# Fitting an antibody to a PIN domain nuclease

A phenylalanine, next to a lysine on a helix, marks this site on a PIN domain nuclease from Spirochaetales. All structures here, and every gain, loss or tie, are computed estimates rather than measurements.

Target: MKPIYLLDTNIISEPSKPMPNKNVVNKILANIEHSCISSVVWAEILSGTKSLPEGKRKDYLFDYAINQIQKFFAILPFDDFAASVYSDMFSRLKQKGKLPAKMDLLIASTAISNNLILVTRNTRDFKDIKQVANLIIENWFEE

Starting antibody Fv: VH: DVQLQESGPGLVKPSQSLSLTCTVTGYSITRKGTYNWIRQFPGNELEWMGYISNIGYKRYNPSLKSRISITRDTSKNQFFLQLNPVTTEDTATYYCARGSYQGGSRAYWGQGTLVTVSA VL: DIKMTQSPSLMSASPGEKVTMTCSASSSVYFFYWYQQKPRSSPKPWIYLINKLESGVPARFSGSGSGTSYSLTISSMEAEDAATYYCQQTQSSPYTFGAGTKLEIK

Folding the sequences together gives this model.
Amino acid sequence: MKPIYLLDTNIISEPSKPMPNKNVVNKILANIEHSCISSVVWAEILSGTKSLPEGKRKDYLFDYAINQIQKFFAILPFDDFAASVYSDMFSRLKQKGKLPAKMDLLIASTAISNNLILVTRNTRDFKDIKQVANLIIENWFEE
Amino acid sequence: DVQLQESGPGLVKPSQSLSLTCTVTGYSITRKGTYNWIRQFPGNELEWMGYISNIGYKRYNPSLKSRISITRDTSKNQFFLQLNPVTTEDTATYYCARGSYQGGSRAYWGQGTLVTVSA
Amino acid sequence: DIKMTQSPSLMSASPGEKVTMTCSASSSVYFFYWYQQKPRSSPKPWIYLINKLESGVPARFSGSGSGTSYSLTISSMEAEDAATYYCQQTQSSPYTFGAGTKLEIK
Repeated sequence: MKPIYLLDTNIISEPSKPMPNKNVVNKILANIEHSCISSVVWAEILSGTKSLPEGKRKDYLFDYAINQIQKFFAILPFDDFAASVYSDMFSRLKQKGKLPAKMDLLIASTAISNNLILVTRNTRDFKDIKQVANLIIENWFEE
Repeated sequence: DVQLQESGPGLVKPSQSLSLTCTVTGYSITRKGTYNWIRQFPGNELEWMGYISNIGYKRYNPSLKSRISITRDTSKNQFFLQLNPVTTEDTATYYCARGSYQGGSRAYWGQGTLVTVSA
Repeated sequence: DIKMTQSPSLMSASPGEKVTMTCSASSSVYFFYWYQQKPRSSPKPWIYLINKLESGVPARFSGSGSGTSYSLTISSMEAEDAATYYCQQTQSSPYTFGAGTKLEIK
């Protein structure tokens, strides 16, 4: 009921792949009632799918987004508290010359402002953010 | 609290159109969920026919794609099935169903309506 | 299309017996469901996402499996459990059902 995990795009998309990582899928299913995504991740999923050529793959991924992702996962807005967290991290990281990709900072801000564990394959992308904020990260591709 | 009820004619002639209505009470069809049509043939085989989502996105079973249309009227809280043309092989019990688990919402099925296609 | 194959098509069990029925998929599925249907009634959602019981489903029911092989288990058969059980996948459209396992009480 209360969310614990914020899933990055590479995690929540894994079950839609032809040969998905079994550990990732098992952890998604085991934690599905405690997992959510950010509106930023939702935008990435929809824009990536809408950009595909017309065909069976586009239809499949659209169906996955609507009938699985939207069905089972809350989509958290990027709200004013997340924006305050974002601005604080942006300032500190800019001072260190270590600004990450804006999309990653938005996702991390959503996780921190909602007290969630960020789940991602790309833990390296968030290492500098961890230096300026209490961001807890898991990689469900690993044990 | 949430109820789905199918309605429409129980007898349709071959080559004509089948039209069914699902009336939803206790929940707005504009809220998150998929609003599905499923049928069960004589002999009990189940077939998912398609859905319309809360935002109007539609998905159809490819076996029915040229014959099926699913639409909605949000002001009446109803969604509709049209299957055209029909054959005797379309004789089945037709169910409407809502599938959503976000926020603890449970899936709901109507009681079904038998549609017989015969000359 | 992903074909769902249920086995056995018909089985019976005495009260108190452990019951296990299976469903196999022609390719890997992870969004997997069970339905219970009694005569003259609509299918009822019973187990969602492999192993999660719908509201009101007795704790004697459980689901298990992964990949292409799934099972529904009743730890101790009761007369009210006599029904036909269907599996379904929603991994890939069209969302296909198995042909059902009819479970009778002895």

HC and LC mark the binder's heavy and light chains, each numbered sequentially; residues without a chain label are the target's. Each variant is built on and compared with the reference, the best design so far.

## 1. LC framework and CDR3

Problem: LC Tyr48 hydrogen-bonds to Glu33, while LC Ser93 has no steady contact. Could LC Y48R with S93T boost affinity?

Solution: No, predicted binding falls. The arginine forms a salt bridge with Glu33 and the threonine grazes Asp63, but HC Tyr51 stops packing against Ile66. An exposed salt bridge may not repay the cost of shedding water.

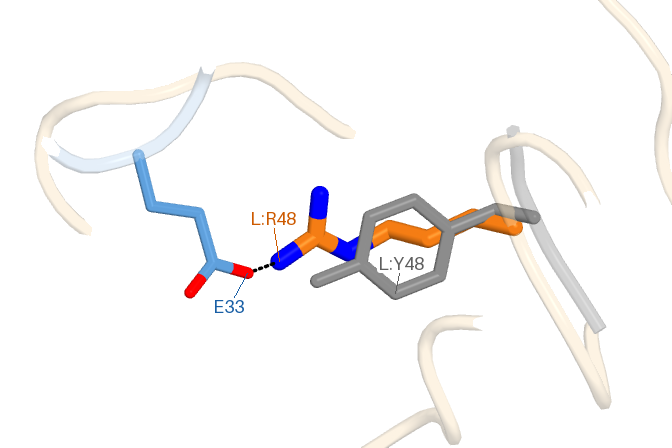
LC Y48R beside Glu33, with the old side chain gray, the new one orange and the target blue. Throughout, dashed lines are the polar contacts of just the one model drawn; some don't hold up in repeat predictions, and the text doesn't count them.

## 2. HC CDR2 and CDR3

Problem: HC Asn54 grazes Gln70, and HC Ala107 has no steady partner. Should HC N54H with A107D be avoided?

Solution: No, the pair boosts predicted binding and becomes the reference. The histidine hydrogen-bonds to Gln70, and the aspartate brushes the oppositely charged Lys71. Either could explain the gain.

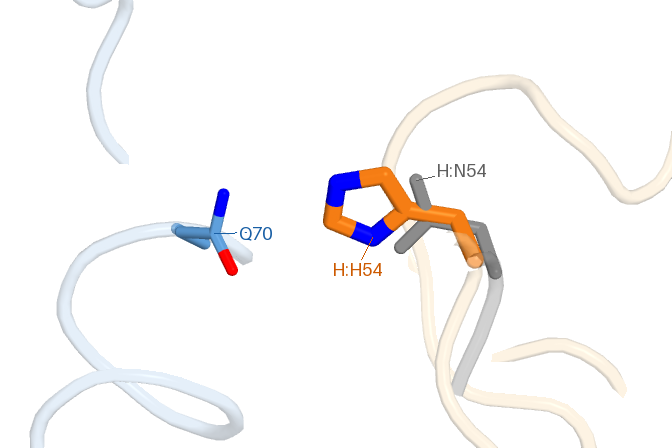
HC N54H beside Gln70.

## 3. LC CDR3

Problem: LC Ser93 now brushes Asp63. Tell me whether LC S93R affects binding.

Solution: It doesn't appear to in the model, so the reference stands. The arginine lies against Asp63 without a salt bridge, and HC Thr34 loses a hydrogen bond to Asn67, perhaps cancelling any benefit.

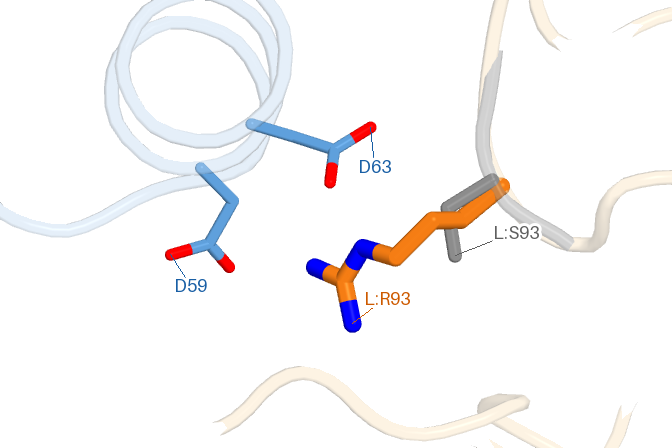
LC S93R with Asp59 and Asp63.

## 4. HC CDRs and LC CDR1

Problem: HC Lys32 skims Gln70, Phe73 and Ile75, and HC Arg59 forms a salt bridge with Asp59. HC Gln102 bonds to the Gln70 and Phe73 backbone, and LC Tyr30 rests on Pro20 and Val25. Say we engineer in HC K32G, R59K and Q102A with LC Y30W. Gain, loss or no real change?

Solution: A predicted loss. The glycine makes no steady contact, the lysine drops the salt bridge, and the alanine has only a backbone bond to Gln70. The tryptophan keeps the tyrosine's partners. Lost polar contacts may be responsible, but no substitution is isolated.

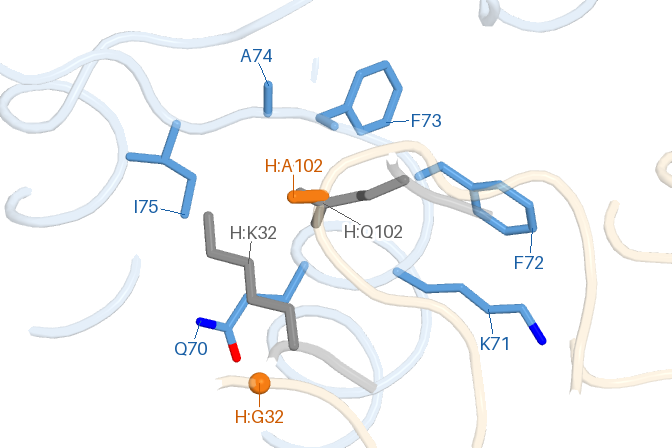
HC Q102A and K32G beside the stretch from Gln70 to Ile75.

## 5. HC CDR2

Problem: HC Tyr51 hydrogen-bonds to Asp63 and packs against Ile66 and Asn67, while HC Arg59 pairs with Asp59. Would HC Y51D with R59M tighten or loosen the grip?

Solution: Loosen it greatly, by prediction. The aspartate only grazes Asn67, and the methionine lies against Asp63 with no charge to offer. Losing a ring and adding negative charge near an acidic patch probably both hurt.

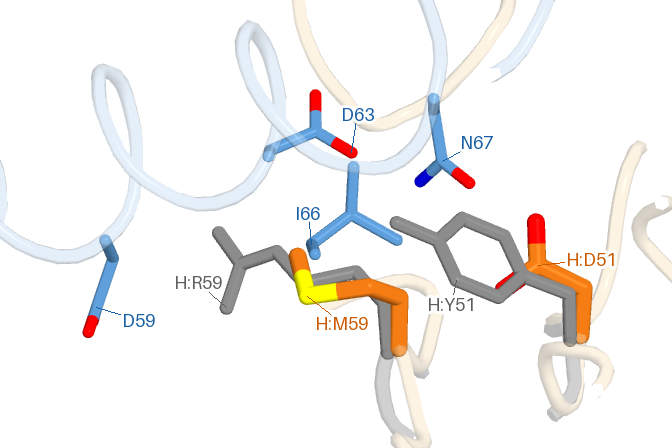
HC R59M and Y51D with Asp59, Asp63, Ile66 and Asn67.

## 6. HC loops and LC framework

Problem: HC Tyr57 packs against Phe62 and Ile66, HC Gly99 grazes Lys71, HC Tyr101 holds Lys71 and Phe72, and LC Tyr48 bonds to Glu33. Could HC Y57F, G99R and Y101F with LC Y48V boost affinity?

Solution: No, predicted binding drops sharply. HC Phe57 keeps its partners, but HC Phe101 loses Phe72 and a backbone bond to Lys71, and the valine gives up Glu33. The arginine puts positive charge near Lys71, so repulsion may add to the cost.

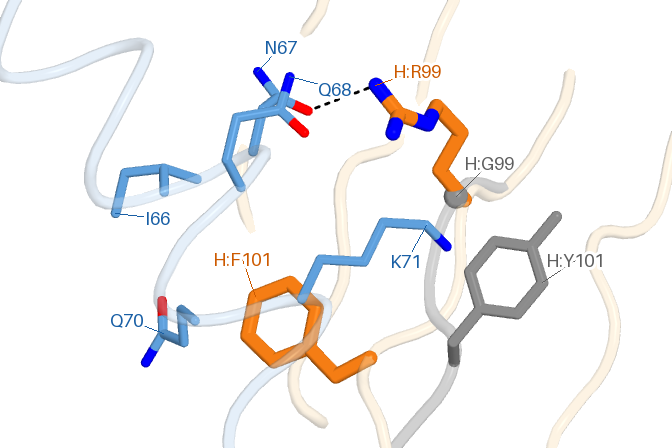
HC Y101F and G99R near Gln70 and Lys71, with the old binder laid onto the new pose.

## 7. HC CDR2 and CDR3

Problem: HC Arg59 pairs with Asp59, and HC Gln102 bonds to the Gln70 and Phe73 backbone. Should HC R59S with Q102R be avoided?

Solution: Not necessarily; the predicted effect is neutral, and the reference stays. The serine hydrogen-bonds to Asp63, while the new arginine just reaches Met1 and Lys71. The Asp59 salt bridge therefore seems replaceable.

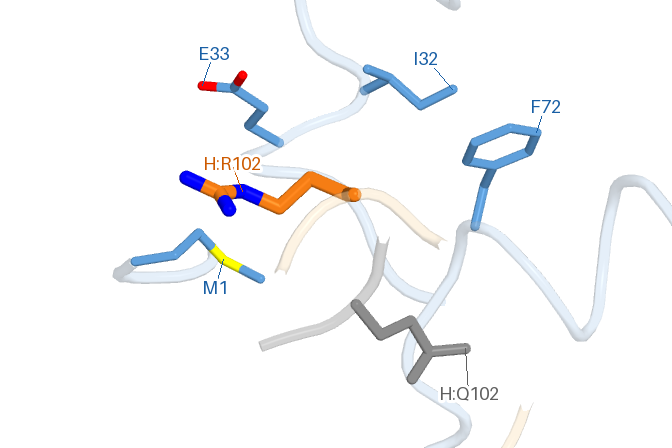
HC Q102R with Met1, Ile32, Glu33 and Phe72, the old binder laid onto the new pose.

## 8. HC CDR2 and LC CDR3

Problem: HC Tyr51 donates a hydrogen bond to Asp63, which LC Ser93 brushes. Tell me whether HC Y51F with LC S93D affects binding.

Solution: It seems to: predicted binding is far weaker, and the model finds no reliable placement for the binder. Contacts cannot be read, but removing Asp63's hydroxyl partner while bringing a like charge nearby plausibly disrupts this patch.

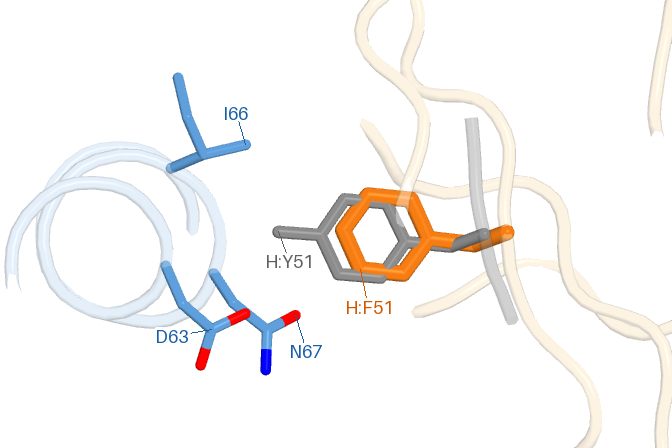
HC Y51F with Asp63, Ile66 and Asn67.

## 9. LC CDR1

Problem: LC Tyr30 rests on Pro20 and Val25. Say we engineer in LC Y30W alone. Gain, loss or no real change?

Solution: A predicted gain, giving a new reference. The tryptophan keeps both partners and reaches Lys22, while HC Lys32 gains bonds to the Gln70 and Phe73 backbone. The broader ring probably covers this nonpolar patch better, which suggests that variant 4 suffered from its other substitutions.

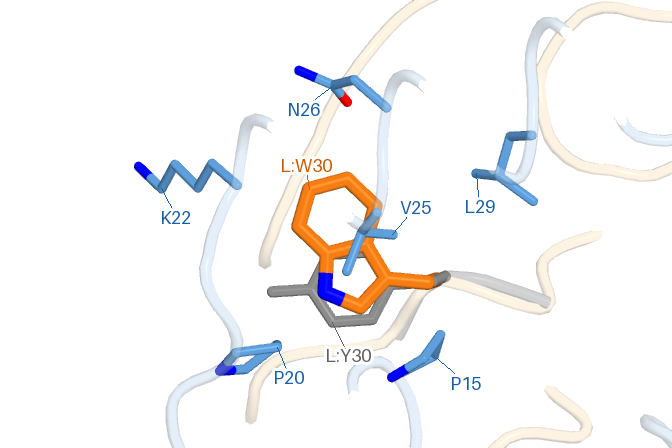
LC Y30W among residues including Pro20, Lys22 and Val25.

## 10. HC CDR2 and CDR3

Problem: HC Ile55 grazes Ile66, HC Gly99 and Ser100 skim Lys71, and HC Gln102 now lacks a steady contact. Would HC I55E, G99W, S100L and Q102A tighten or loosen the grip?

Solution: Tighten it, the model says, and all four enter the reference. The leucine packs against Lys71, while the alanine bonds backbone to backbone with it and nestles against Phe72 and Phe73. The glutamate and tryptophan touch only lightly. HC Tyr57 gains a bond to Lys50, though the Asp59 salt bridge goes. A snugger CDR3 may explain the gain, but the credit cannot be divided.

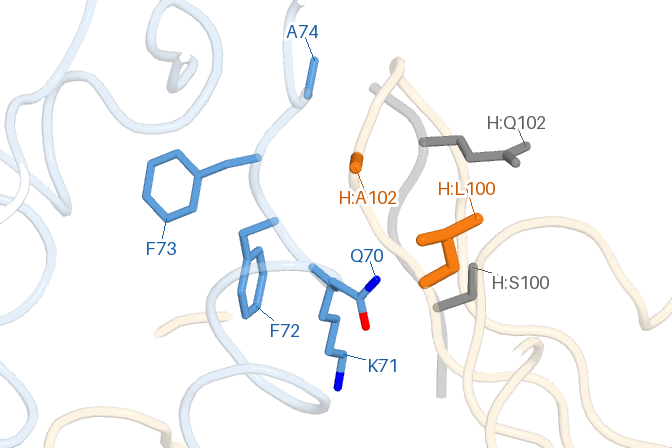
HC Q102A and S100L beside the stretch from Gln70 to Ala74.

## 11. HC loops and LC CDR3

Problem: HC Tyr51 bonds to Asp63, HC Tyr101 holds Lys71 and Phe72, HC Asp107 brushes Lys71, and LC Thr90 bonds to Gln68. Could HC Y51H, Y101K and D107E with LC T90V boost affinity?

Solution: No, predicted binding falls steeply, and no dependable pose emerges. Replacing both tyrosines and the threonine's hydroxyl may remove too many anchors at once.

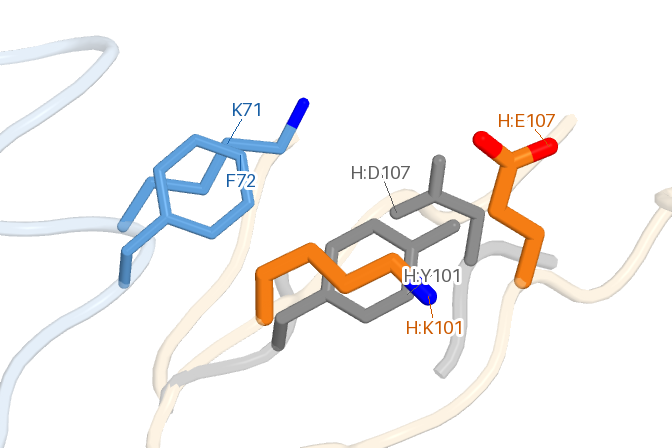
HC Y101K and D107E with Lys71 and Phe72.

## 12. HC loops and LC CDR2

Problem: HC Tyr51 holds Asp63 and Ile66, and HC Tyr57 contacts Lys50, Phe62 and Ile66. HC Leu100 packs against Lys71, and LC Ile50 grazes Leu29. Should HC Y51M, Y57R and L100I with LC I50L be avoided?

Solution: Yes, predicted binding drops heavily. The methionine only skims Asn67, the arginine keeps just Phe62, and the isoleucine eases off Lys71. LC Leu50 still grazes Leu29. Losing both tyrosines' hydrogen bonds and their cover over Ile66 is a likely cause.

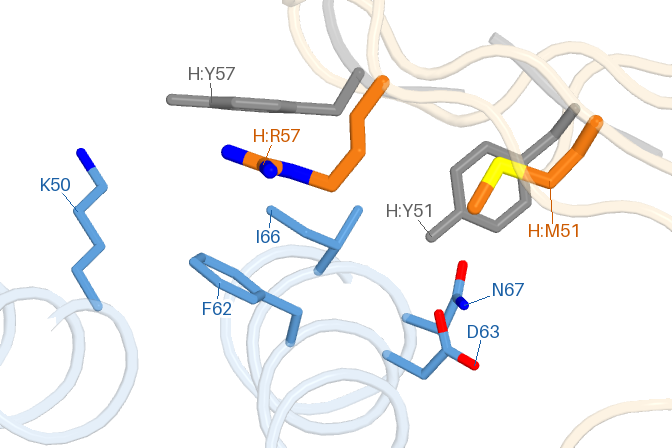
HC Y57R and Y51M with Lys50, Phe62, Asp63, Ile66 and Asn67.

## 13. HC CDR3 and LC CDR2

Problem: HC Tyr101 packs against Lys71 and Phe72 and bonds to the Lys71 backbone, while LC Ile50 grazes Leu29. Tell me whether HC Y101A with LC I50L affects binding.

Solution: It seems to: modelled binding weakens greatly. The alanine makes only faint contact and loses the backbone bond. The leucine's contact is unchanged, so the missing ring is the likelier cause, although neither substitution is tested alone.

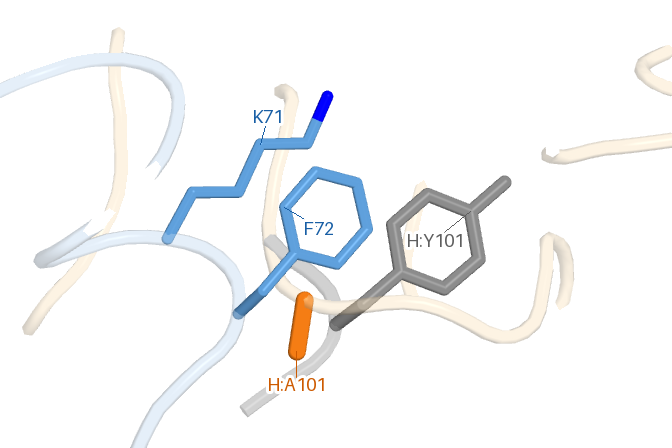
HC Y101A with Lys71 and Phe72.

## 14. LC CDR1

Problem: LC Phe31 sits among Pro15, Tyr64, Gln68 and Phe72, and LC Tyr33 also leans on Phe72. Say we engineer in LC F31Y and Y33K. Gain, loss or no real change?

Solution: A large predicted loss. The pose shifts, the new tyrosine loses Pro15 and Tyr64, and the lysine finds no steady partner. The pocket may lack room for a hydroxyl, and lysine probably covers Phe72 less well than a ring.

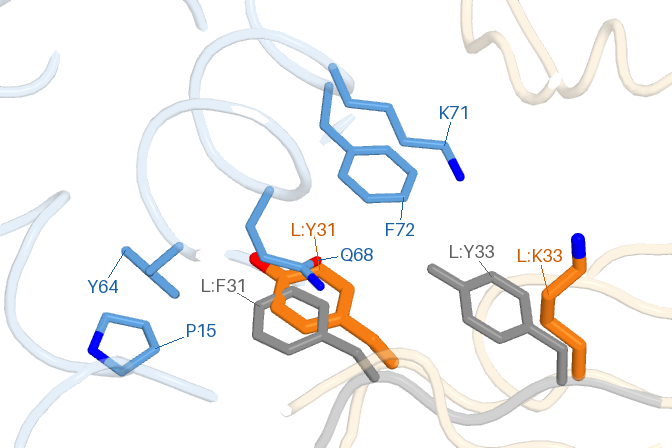
LC F31Y and Y33K with Pro15, Tyr64, Gln68, Lys71 and Phe72.

## 15. HC CDR1

Problem: HC Thr34 lightly touches Ile66 and Asn67. Would HC T34E tighten or loosen the grip?

Solution: Loosen it greatly, by prediction, even though the glutamate packs against Asn67 and bonds to its backbone. The contacts do not explain this; burying a charge may cost more than the bond returns.

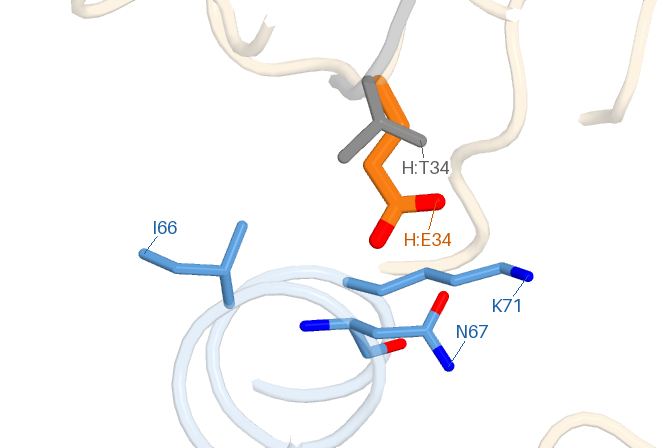
HC T34E with Ile66, Asn67 and Lys71.

## What the target wants

Variant 10 is the best overall, with a confidently modelled interface and far better predicted binding than the start. It carries HC N54H, I55E, G99W, S100L, Q102A and A107D, plus LC Y30W.

Final design: VH: DVQLQESGPGLVKPSQSLSLTCTVTGYSITRKGTYNWIRQFPGNELEWMGYISHEGYKRYNPSLKSRISITRDTSKNQFFLQLNPVTTEDTATYYCARWLYAGGSRDYWGQGTLVTVSA VL: DIKMTQSPSLMSASPGEKVTMTCSASSSVWFFYWYQQKPRSSPKPWIYLINKLESGVPARFSGSGSGTSYSLTISSMEAEDAATYYCQQTQSSPYTFGAGTKLEIK

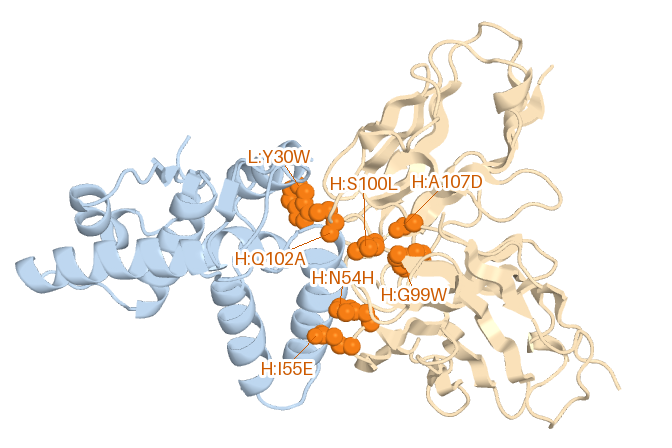
The final complex, with the target pale blue, the binder pale orange and the changed side chains as orange spheres.

The predictions favor nonpolar cover around Lys71 and Phe72, supplied by HC Leu100, Tyr101 and the small Ala102, together with LC Phe31, Tyr33 and Leu49. They also favor a broad ring at LC 30, over Pro20 and Val25.

Along the helix, they favor side chains that both pack and hydrogen-bond: HC Tyr51 at Asp63, HC Tyr57 at Lys50 and Phe62, and LC Tyr95 at Asp63 and Asn67. LC Thr90 and Tyr48 add polar links to Gln68 and Glu33, whereas the Asp59 salt bridge looks optional.

They argue against glutamate at HC 34 and, from combined substitutions only, against replacing HC Tyr51 or Tyr101, altering the LC Phe31 and Tyr33 pair, or crowding Asp63 or Lys71 with like charge.